# Shaping a minibinder against MobC

The target is MobC, a plasmid mobilization relaxosome protein from Comamonas. Its binding site is mostly helical, with exposed hydrophobic side chains interspersed with polar and charged ones.

Target sequence: MNKNKSEKRANRIEIHLSNQELEALKNAKGATGTLARYAREKLLSTKAIAQNQKSVSQYLELVNQIKKIGVNINQIAHQINAQQFTKVQVIIELKNELDRLREIADVAIHEAIKK

Starting 94-residue minibinder: SDDDDDEIKELLKKILKLLKDLIKDAKKDKKEFKKNAKQAKEEIKAEAKDEDDEEAKKRIKRLEEIKELVYELFDMIIELAEKLYDIVDKEYNS

Structure prediction before any mutation:
Amino acid sequence: MNKNKSEKRANRIEIHLSNQELEALKNAKGATGTLARYAREKLLSTKAIAQNQKSVSQYLELVNQIKKIGVNINQIAHQINAQQFTKVQVIIELKNELDRLREIADVAIHEAIKK
Amino acid sequence: SDDDDDEIKELLKKILKLLKDLIKDAKKDKKEFKKNAKQAKEEIKAEAKDEDDEEAKKRIKRLEEIKELVYELFDMIIELAEKLYDIVDKEYNS
């Protein structure tokens, strides 16, 4: 049954290709589906690919920042083991760093839910 | 393109592994810290002249205060890493 809630593809664009360009596009498509569908998926996906690469970079940066804070926590832990008590202010600064990273992660969750 | 999607998936998978290892290491470090803090407290008690040694009492009180703050830091880093893992895991499986 046709799902009448989706729009028909009523709009058309025309792209002129050399014989070599057409053959390259056919080879990239492979054996299944239509050339028009393949081309449409590629044209529409470029923005999504750039967004996904940006997200990966942000996740890696968050991981790196968490690791750096973890090193600092371990340094404080070693000072306690040697009975060399650190200043409470250093601990408060690390808590503030973690709170900032949590806010960044919360924004990432919010953006993911909107999609 | 399919090559770009595969590359992104592999990077997400790598990030999941990094986060899993980070969580595991943080939990291990918290347990080791707890053990070492308990041992440090016992050493302070052993070095005390008697049960009324005020310097020993002051050191134990300071140790307990710092210990609780460090526990909080470990818990916060574990929670943040677990939150990030869930975000990345959803994207990887989407």
């Amino acid at each position: 049954m046709n799902k009448n809630k989706s729009e028909k593809r009523a709009n058309r664009i025309e792209i002129h290709l050399s014989n070599q360009e057409l053959e390259a596009l056919k080879n990239a498509k492979g054996a299944t589906g239509t050339l028009a569908r393949y081309a449409r998926e590629k044209l529409l996906s470029t923005k999504a690919i750039a967004q996904n690469q940006k997200s990966v970079s942000q996740y890696l940066e968050l991981v790196n920042q968490i690791k750096k804070i973890g090193v600092n926590i371990n340094q404080i832990a070693h000072q306690i083991n040697a009975q060399q008590f650190t200043k409470v202010q250093v601990i408060i600064e690390l808590k503030n760093e973690l709170d900032r990273l949590r806010e960044i992660a919360d924004v990432a969750i919010h953006e993911a839910i909107k999609k | 393109s399919d090559d770009d999607d595969d590359e992104i998936k592999e990077l997400l998978k790598k990030i999941l592994k990094l986060l899993k290892d980070l969580i595991k290491d943080a939990k291990k470090d918290k347990k080791e810290f707890k053990k070492n803090a308990k041992q440090a407290k016992e050493e302070i008690k052993a070095e005390a002249k008697d049960e009324d040694d005020e310097e020993a009492k002051k050191r134990i009180k300071r140790l307990e205060e710092i210990k609780e703050l460090v526990y909080e830091l470990f818990d916060m880093i574990i929670e943040l890493a677990e939150k990030l893992y869930d975000i990345v895991d959803k994207e990887y499986n989407s």

All structures and binding outcomes here come from computation, not from measurement. Each round mutates the parent, the best design so far, and is compared with it. Mutations always refer to the binder, which meets the target with two helices.

## Round 1: L18E and Y92K

Binder Leu18 grazes target Leu60, Val63 and Lys67, while Tyr92 has no lasting contact. Predicted affinity is essentially unchanged, and the parent stays. Glu18 forms a salt bridge with target Lys67, and Lys92 remains unengaged. The charge pairing may only repay the cost of shedding water.

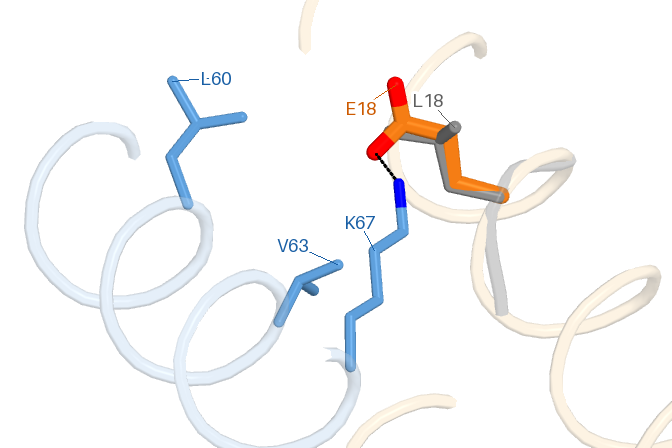
L18E near target Leu60, Val63 and Lys67, with the old side chain gray, the new one orange and target residues blue. Dashes in these pictures mark polar contacts in a single prediction; the discussion ignores those that don't recur across predictions.

## Round 2: S1N and D29S

Binder Ser1 brushes target Lys42, Ser45 and Ile49, and Asp29 hydrogen-bonds to target Asn74. The pair is predicted to be tolerated, but is not kept. Asn1 only skims target Lys42, and Ser29 loses the hydrogen bond, suggesting that this bond is dispensable.

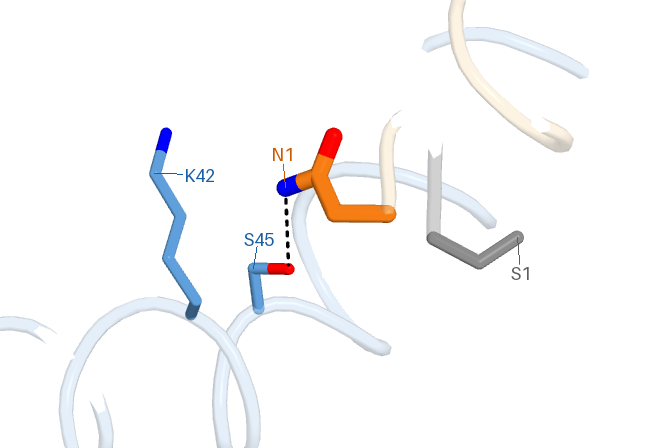
S1N beside target Lys42 and Ser45.

## Round 3: D2E and K83M

Binder Asp2 makes no steady contact, whereas Lys83 pairs with target Asp106 and leans on Ile109. The modelled interaction holds level, so the parent remains. Glu2 stays free, and Met83 lies against target Arg102, Ala105 and Ile109. Nonpolar contact plausibly compensates for the lost salt bridge.

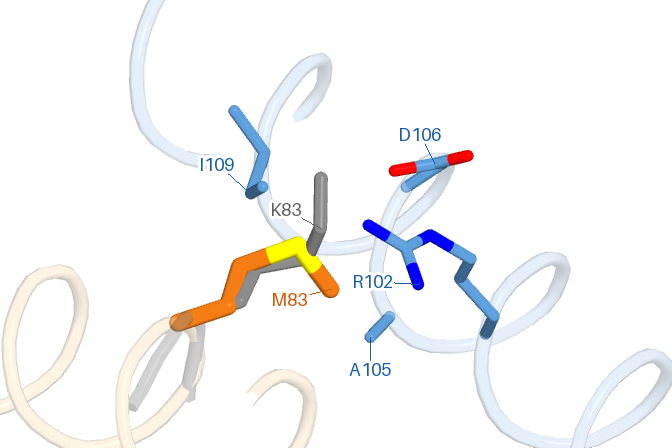
K83M with target Arg102, Ala105, Asp106 and Ile109.

## Round 4: L19I and M76L

Binder Leu19 rests on target Val63, and Met76 on target Lys95 and Leu98. Predicted affinity falls, and both mutations are dropped. The replacements keep the same partners, though binder Leu84 shifts from target Tyr59 to Val63. Altered branching may disturb the fit, but either mutation could be responsible.

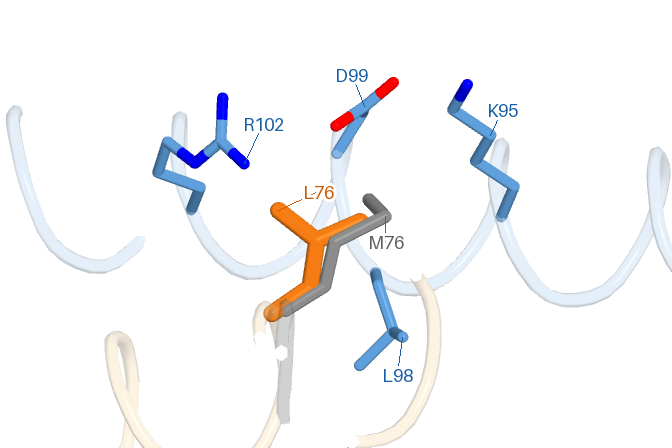
M76L with target Lys95, Leu98, Asp99 and Arg102.

## Round 5: R62E

Binder Arg62, in the second helix, touches target Phe85 and hydrogen-bonds to the backbone of Thr86. The mutation is favored by the calculation and enters the parent. Glu62 keeps the Phe85 contact without the hydrogen bond, and binder Asp5 now meets target Ile49. A negative charge may suit this loop because target Lys87 is nearby, although no salt bridge appears.

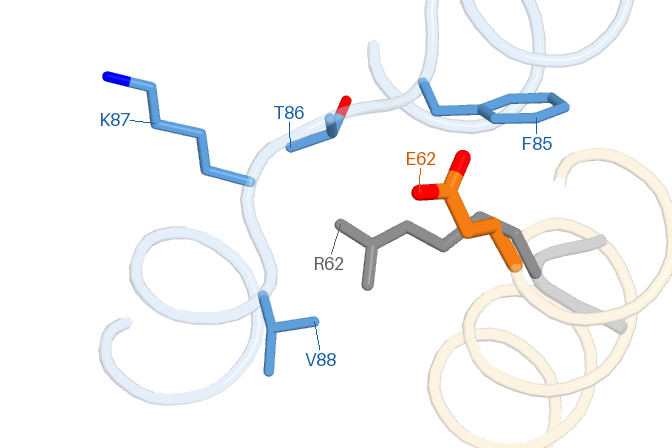
R62E beside target Phe85, Thr86, Lys87 and Val88.

## Round 6: V88M and E91L

Binder Val88 and Glu91 both lie against target Tyr59, with Glu91 also hydrogen-bonding to it. The modelled interaction gets weaker, and the parent stands. Met88 still reaches the tyrosine, but Leu91 disengages, and the binder's first helix loses contacts with target Ile49 and Asn52. Losing the hydrogen bond is a plausible cause, though the bulkier methionine may contribute.

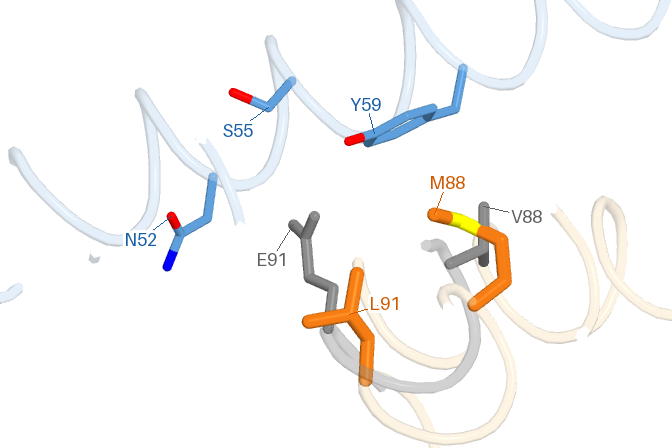
E91L and V88M with target Asn52, Ser55 and Tyr59.

## Round 7: F33I

Binder Phe33 covers target Ala77 and Ile80. The change is predicted to be damaging and is discarded. Ile33 retains both partners, while distant binder Leu84 and Glu91 lose packing against target Tyr59. The local contacts do not explain the result.

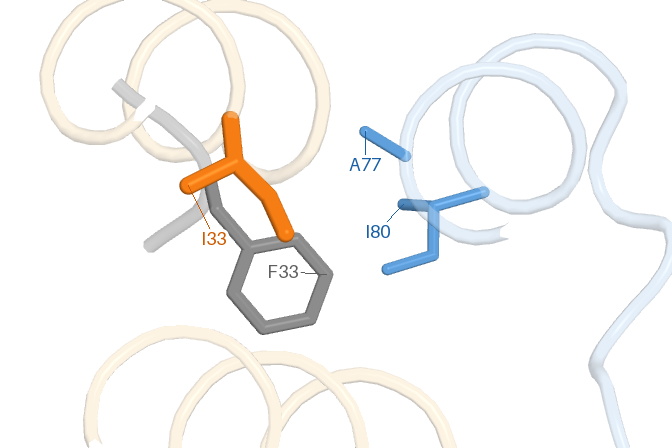
F33I against target Ala77 and Ile80.

## Round 8: E47R

Binder Glu47, in the first helix, only grazes target Gln83. Reversing its charge leaves predicted affinity about the same, and the parent is retained. Arg47 is equally peripheral, so charge probably matters little here.

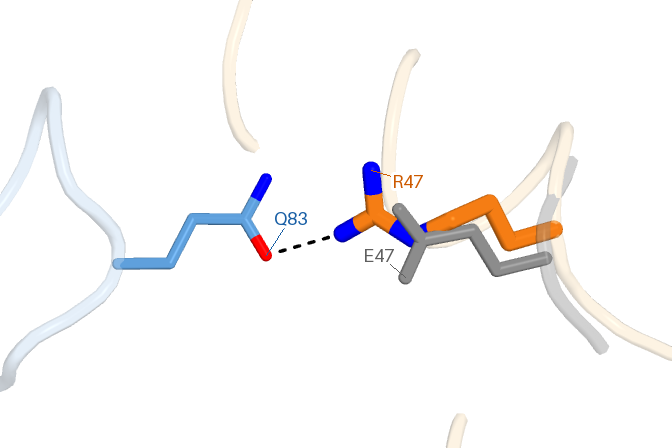
E47R near target Gln83.

## Round 9: D5Y and F33A

Binder Asp5 touches target Ile49, and Phe33 sits over target Ala77 and Ile80. The calculation shows no clear preference, so neither mutation is kept. Tyr5 finds no steady partner, and Ala33 just reaches target Ala77. The phenyl ring thus seems dispensable, and round 7 is hard to blame on lost bulk.

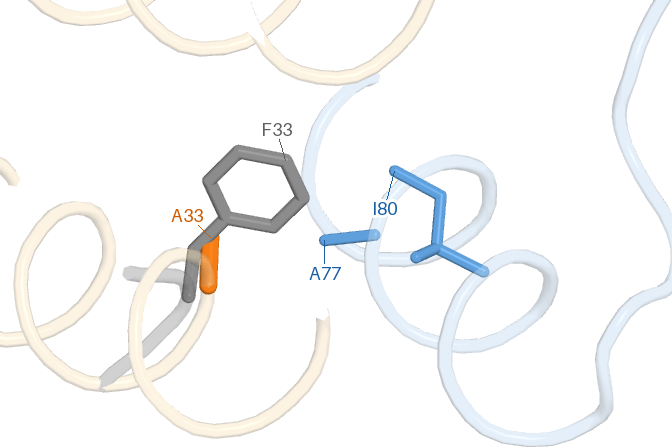
F33A with target Ala77 and Ile80.

## Round 10: D5Y

Binder Asp5, next to target Ile49, is now mutated alone. The tyrosine is predicted to be tolerated, without displacing the parent. It merely brushes target Asn52, making it unlikely that it masked a large penalty from F33A.

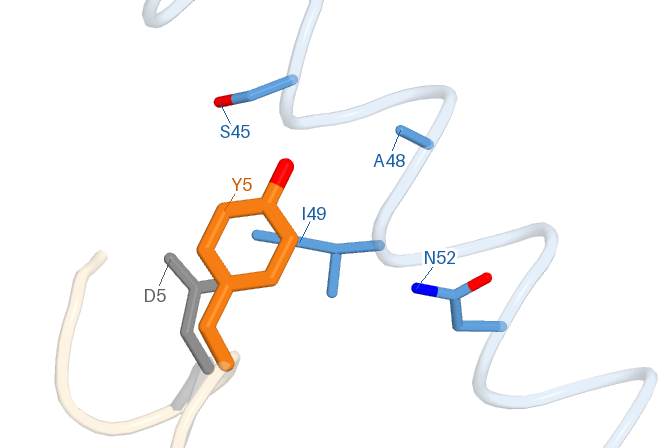
D5Y near target Ser45, Ala48, Ile49 and Asn52.

## Round 11: R59K and V70L

Binder Arg59 hydrogen-bonds to target Gln83, and Val70 makes only faint contact with target Ile73, Ile76, Ile80 and Ile91. Predicted affinity rises, and this design becomes the parent. Lys59 preserves the hydrogen bond and adds contact with target Phe85, while Leu70 settles against target Ile76, Ala77 and Ile91. Leucine probably fills hydrophobic space that valine leaves open, but the two effects cannot be separated.

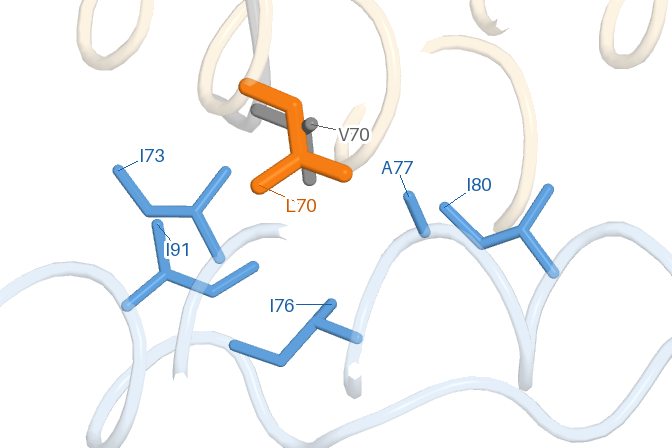
V70L among target Ile73, Ile76, Ala77, Ile80 and Ile91.

## Round 12: L22A and E91D

Binder Leu22 nestles against target Ile66 and Lys67. Binder Glu91 hydrogen-bonds to target Tyr59 and forms a salt bridge with Lys115. The pair is disfavored by the calculation and set aside. Asp91 maintains these interactions, but Ala22 loses contact, and binder hydrogen bonds to target Asn74 and Gln83 disappear. The missing leucine is the likelier cause, though it is not tested alone.

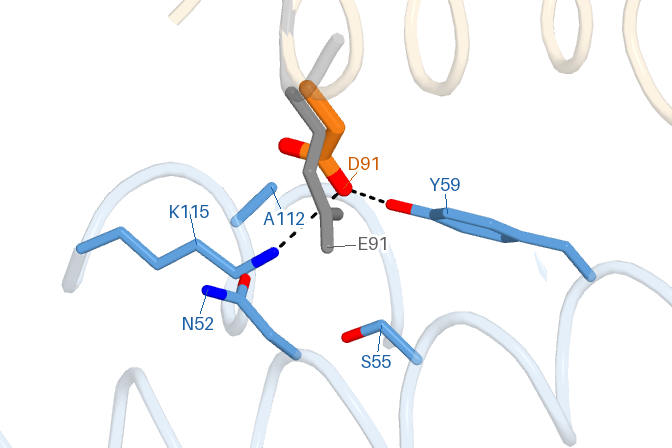
E91D with target Tyr59, Ala112 and Lys115.

## Round 13: L84Y

Binder Leu84 sits against target Tyr59 and Leu62. With tyrosine, predicted affinity is lower, so leucine stays. Tyr84 leaves target Tyr59, contacts Leu62, Ile66 and Ala105, and hydrogen-bonds to the backbone of Leu101. Fitting a large ring into this hydrophobic patch may cost more than the new contacts return.

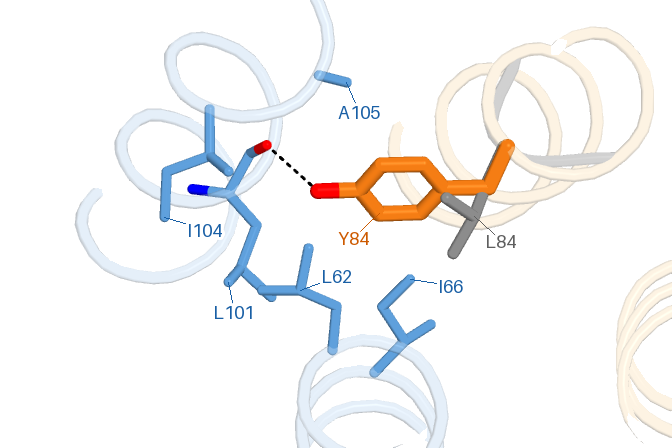
L84Y with target Leu62, Ile66, Leu101 and Ala105, the old binder laid onto the new pose.

## Round 14: L70F and K83R

Binder Leu70 contacts target Ile76, Ala77 and Ile91, while Lys83 engages target Asp106 and Ile109. Predicted affinity falls sharply, and the parent is unchanged. Arg83 reproduces the lysine's contacts. Phe70 adds target Ile73 and Ile80, yet binder Ile15, Asp29 and Leu69 all lose interactions. The ring may wedge the surfaces apart, although the arginine cannot be ruled out.

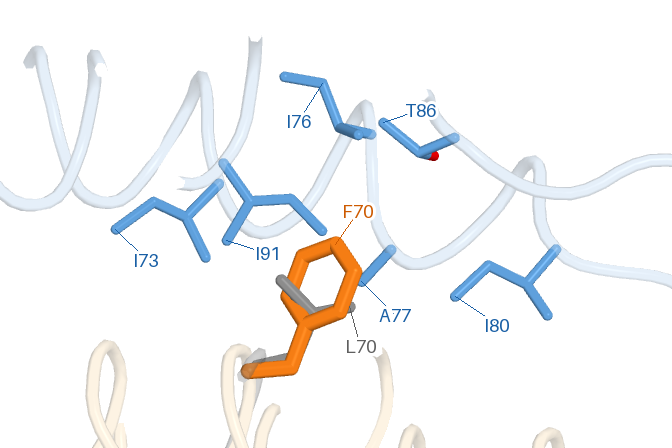
L70F among target Ile73, Ile76, Ala77, Ile80 and Ile91.

## Round 15: I8D and E72K

Binder Ile8 lies along target Asn52 and Gln53, and Glu72 forms a salt bridge with target Lys95. Together the mutations are predicted to be damaging, and both are dropped. Asp8 scarcely reaches target Gln53, and Lys72 puts positive charge beside target Lys95. Lost packing and repulsion could each contribute.

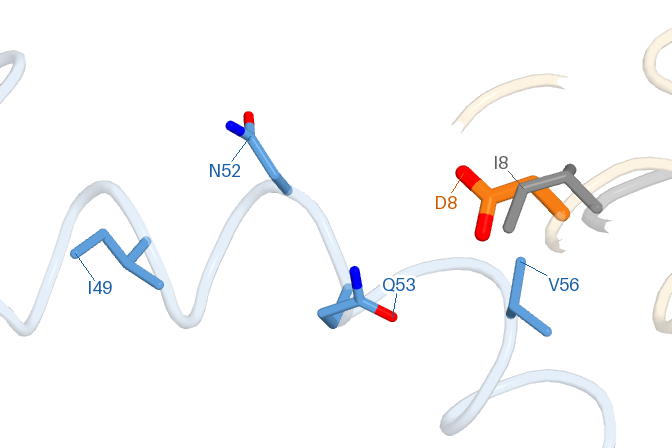
I8D near target Ile49, Asn52, Gln53 and Val56.

## Round 16: D29N and I87A

Binder Asp29 hydrogen-bonds to target Asn74, and Ile87 touches target Tyr59 and Ile109. The modelled interaction gets stronger, and both mutations join the parent. Asn29 keeps the hydrogen bond, Ala87 touches only target Ile109, and binder Leu84 gains contact with target Ala105. Alanine may let the helix sit closer, or neutral asparagine may be easier to bury.

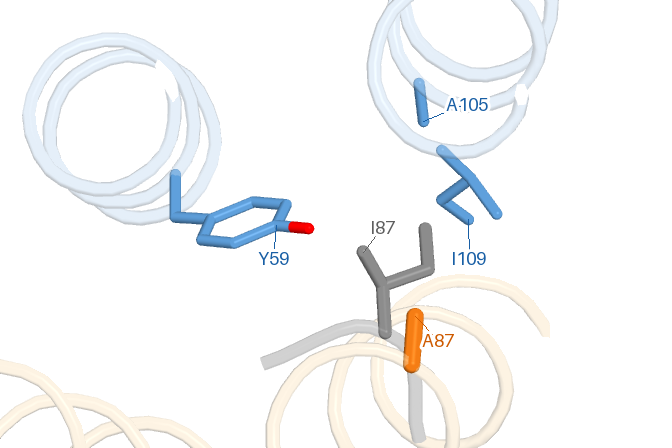
I87A with target Tyr59, Ala105 and Ile109.

## Round 17: L11Y and E72L

Binder Leu11 rests on target Val56, and Glu72 pairs with target Lys95. Predicted affinity hardly moves, and the parent stays. Tyr11 keeps the Val56 contact, while Leu72 lies along target Lys95 without a salt bridge. That bridge appears replaceable, so round 15 more likely reflects repulsion or the loss of binder Ile8.

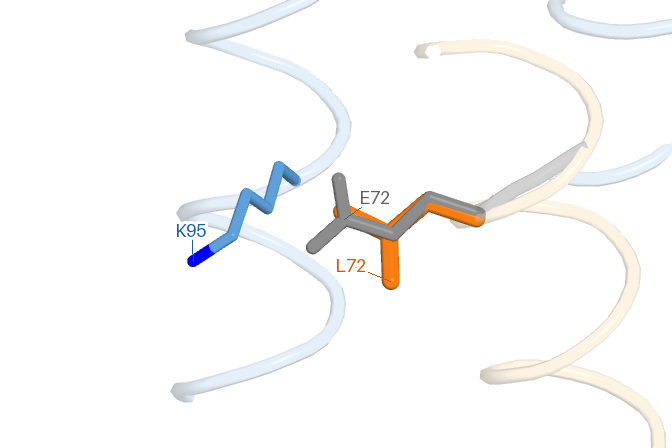
E72L beside target Lys95.

## What MobC wants from a binder

The best design carries D29N, R59K, R62E, V70L and I87A. Its predicted affinity is far higher than the starting design's, and its interface is modelled with confidence.

Final sequence: SDDDDDEIKELLKKILKLLKDLIKDAKKNKKEFKKNAKQAKEEIKAEAKDEDDEEAKKKIKELEEIKELLYELFDMIIELAEKLYDAVDKEYNS

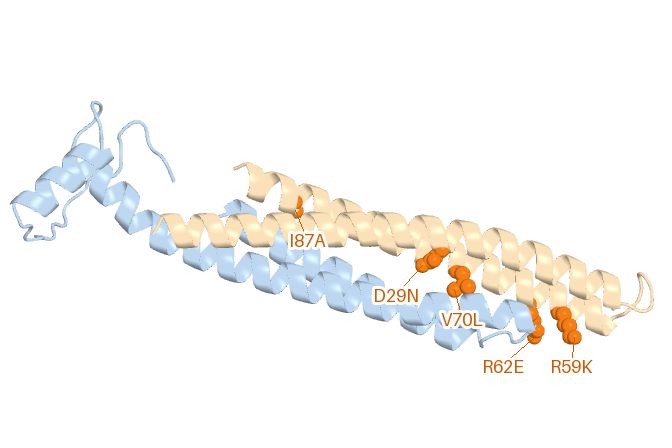
The final complex, with the target pale blue, the binder pale orange and side chains that differ from the start as orange spheres.

The predictions favor a long hydrophobic interface. In the binder's first helix, Ile8, Leu12, Ile15, Leu19 and Leu22 follow the target from Ile49 to Lys67. In the second, Leu70, Leu73, Met76, Ile77, Leu80 and Leu84 cover target residues including Leu62, Ile66, Ile73, Ile91 and Leu98. Several of these binder positions are never varied, so their role is inferred from contacts.

Size appears to matter more than added contact. The calculation favors leucine at binder positions 70 and 84, and accommodates a small residue at 87. Around the edges, the favored design has binder Glu62 and Lys59 by the target's Phe85 loop, Asn29 facing target Asn74, and an acid at 91 facing target Tyr59 and Lys115. The salt bridges from binder positions 72 and 83 seem exchangeable for nonpolar contact.

The predictions argue against tyrosine at binder position 84 and isoleucine at 33. With less certainty, because these mutations come in pairs, they also discourage phenylalanine at 70, trimming Leu22, charging position 8, removing the acid at 91, swapping Leu19 and Met76 for similar residues, and placing a positive charge opposite target Lys95.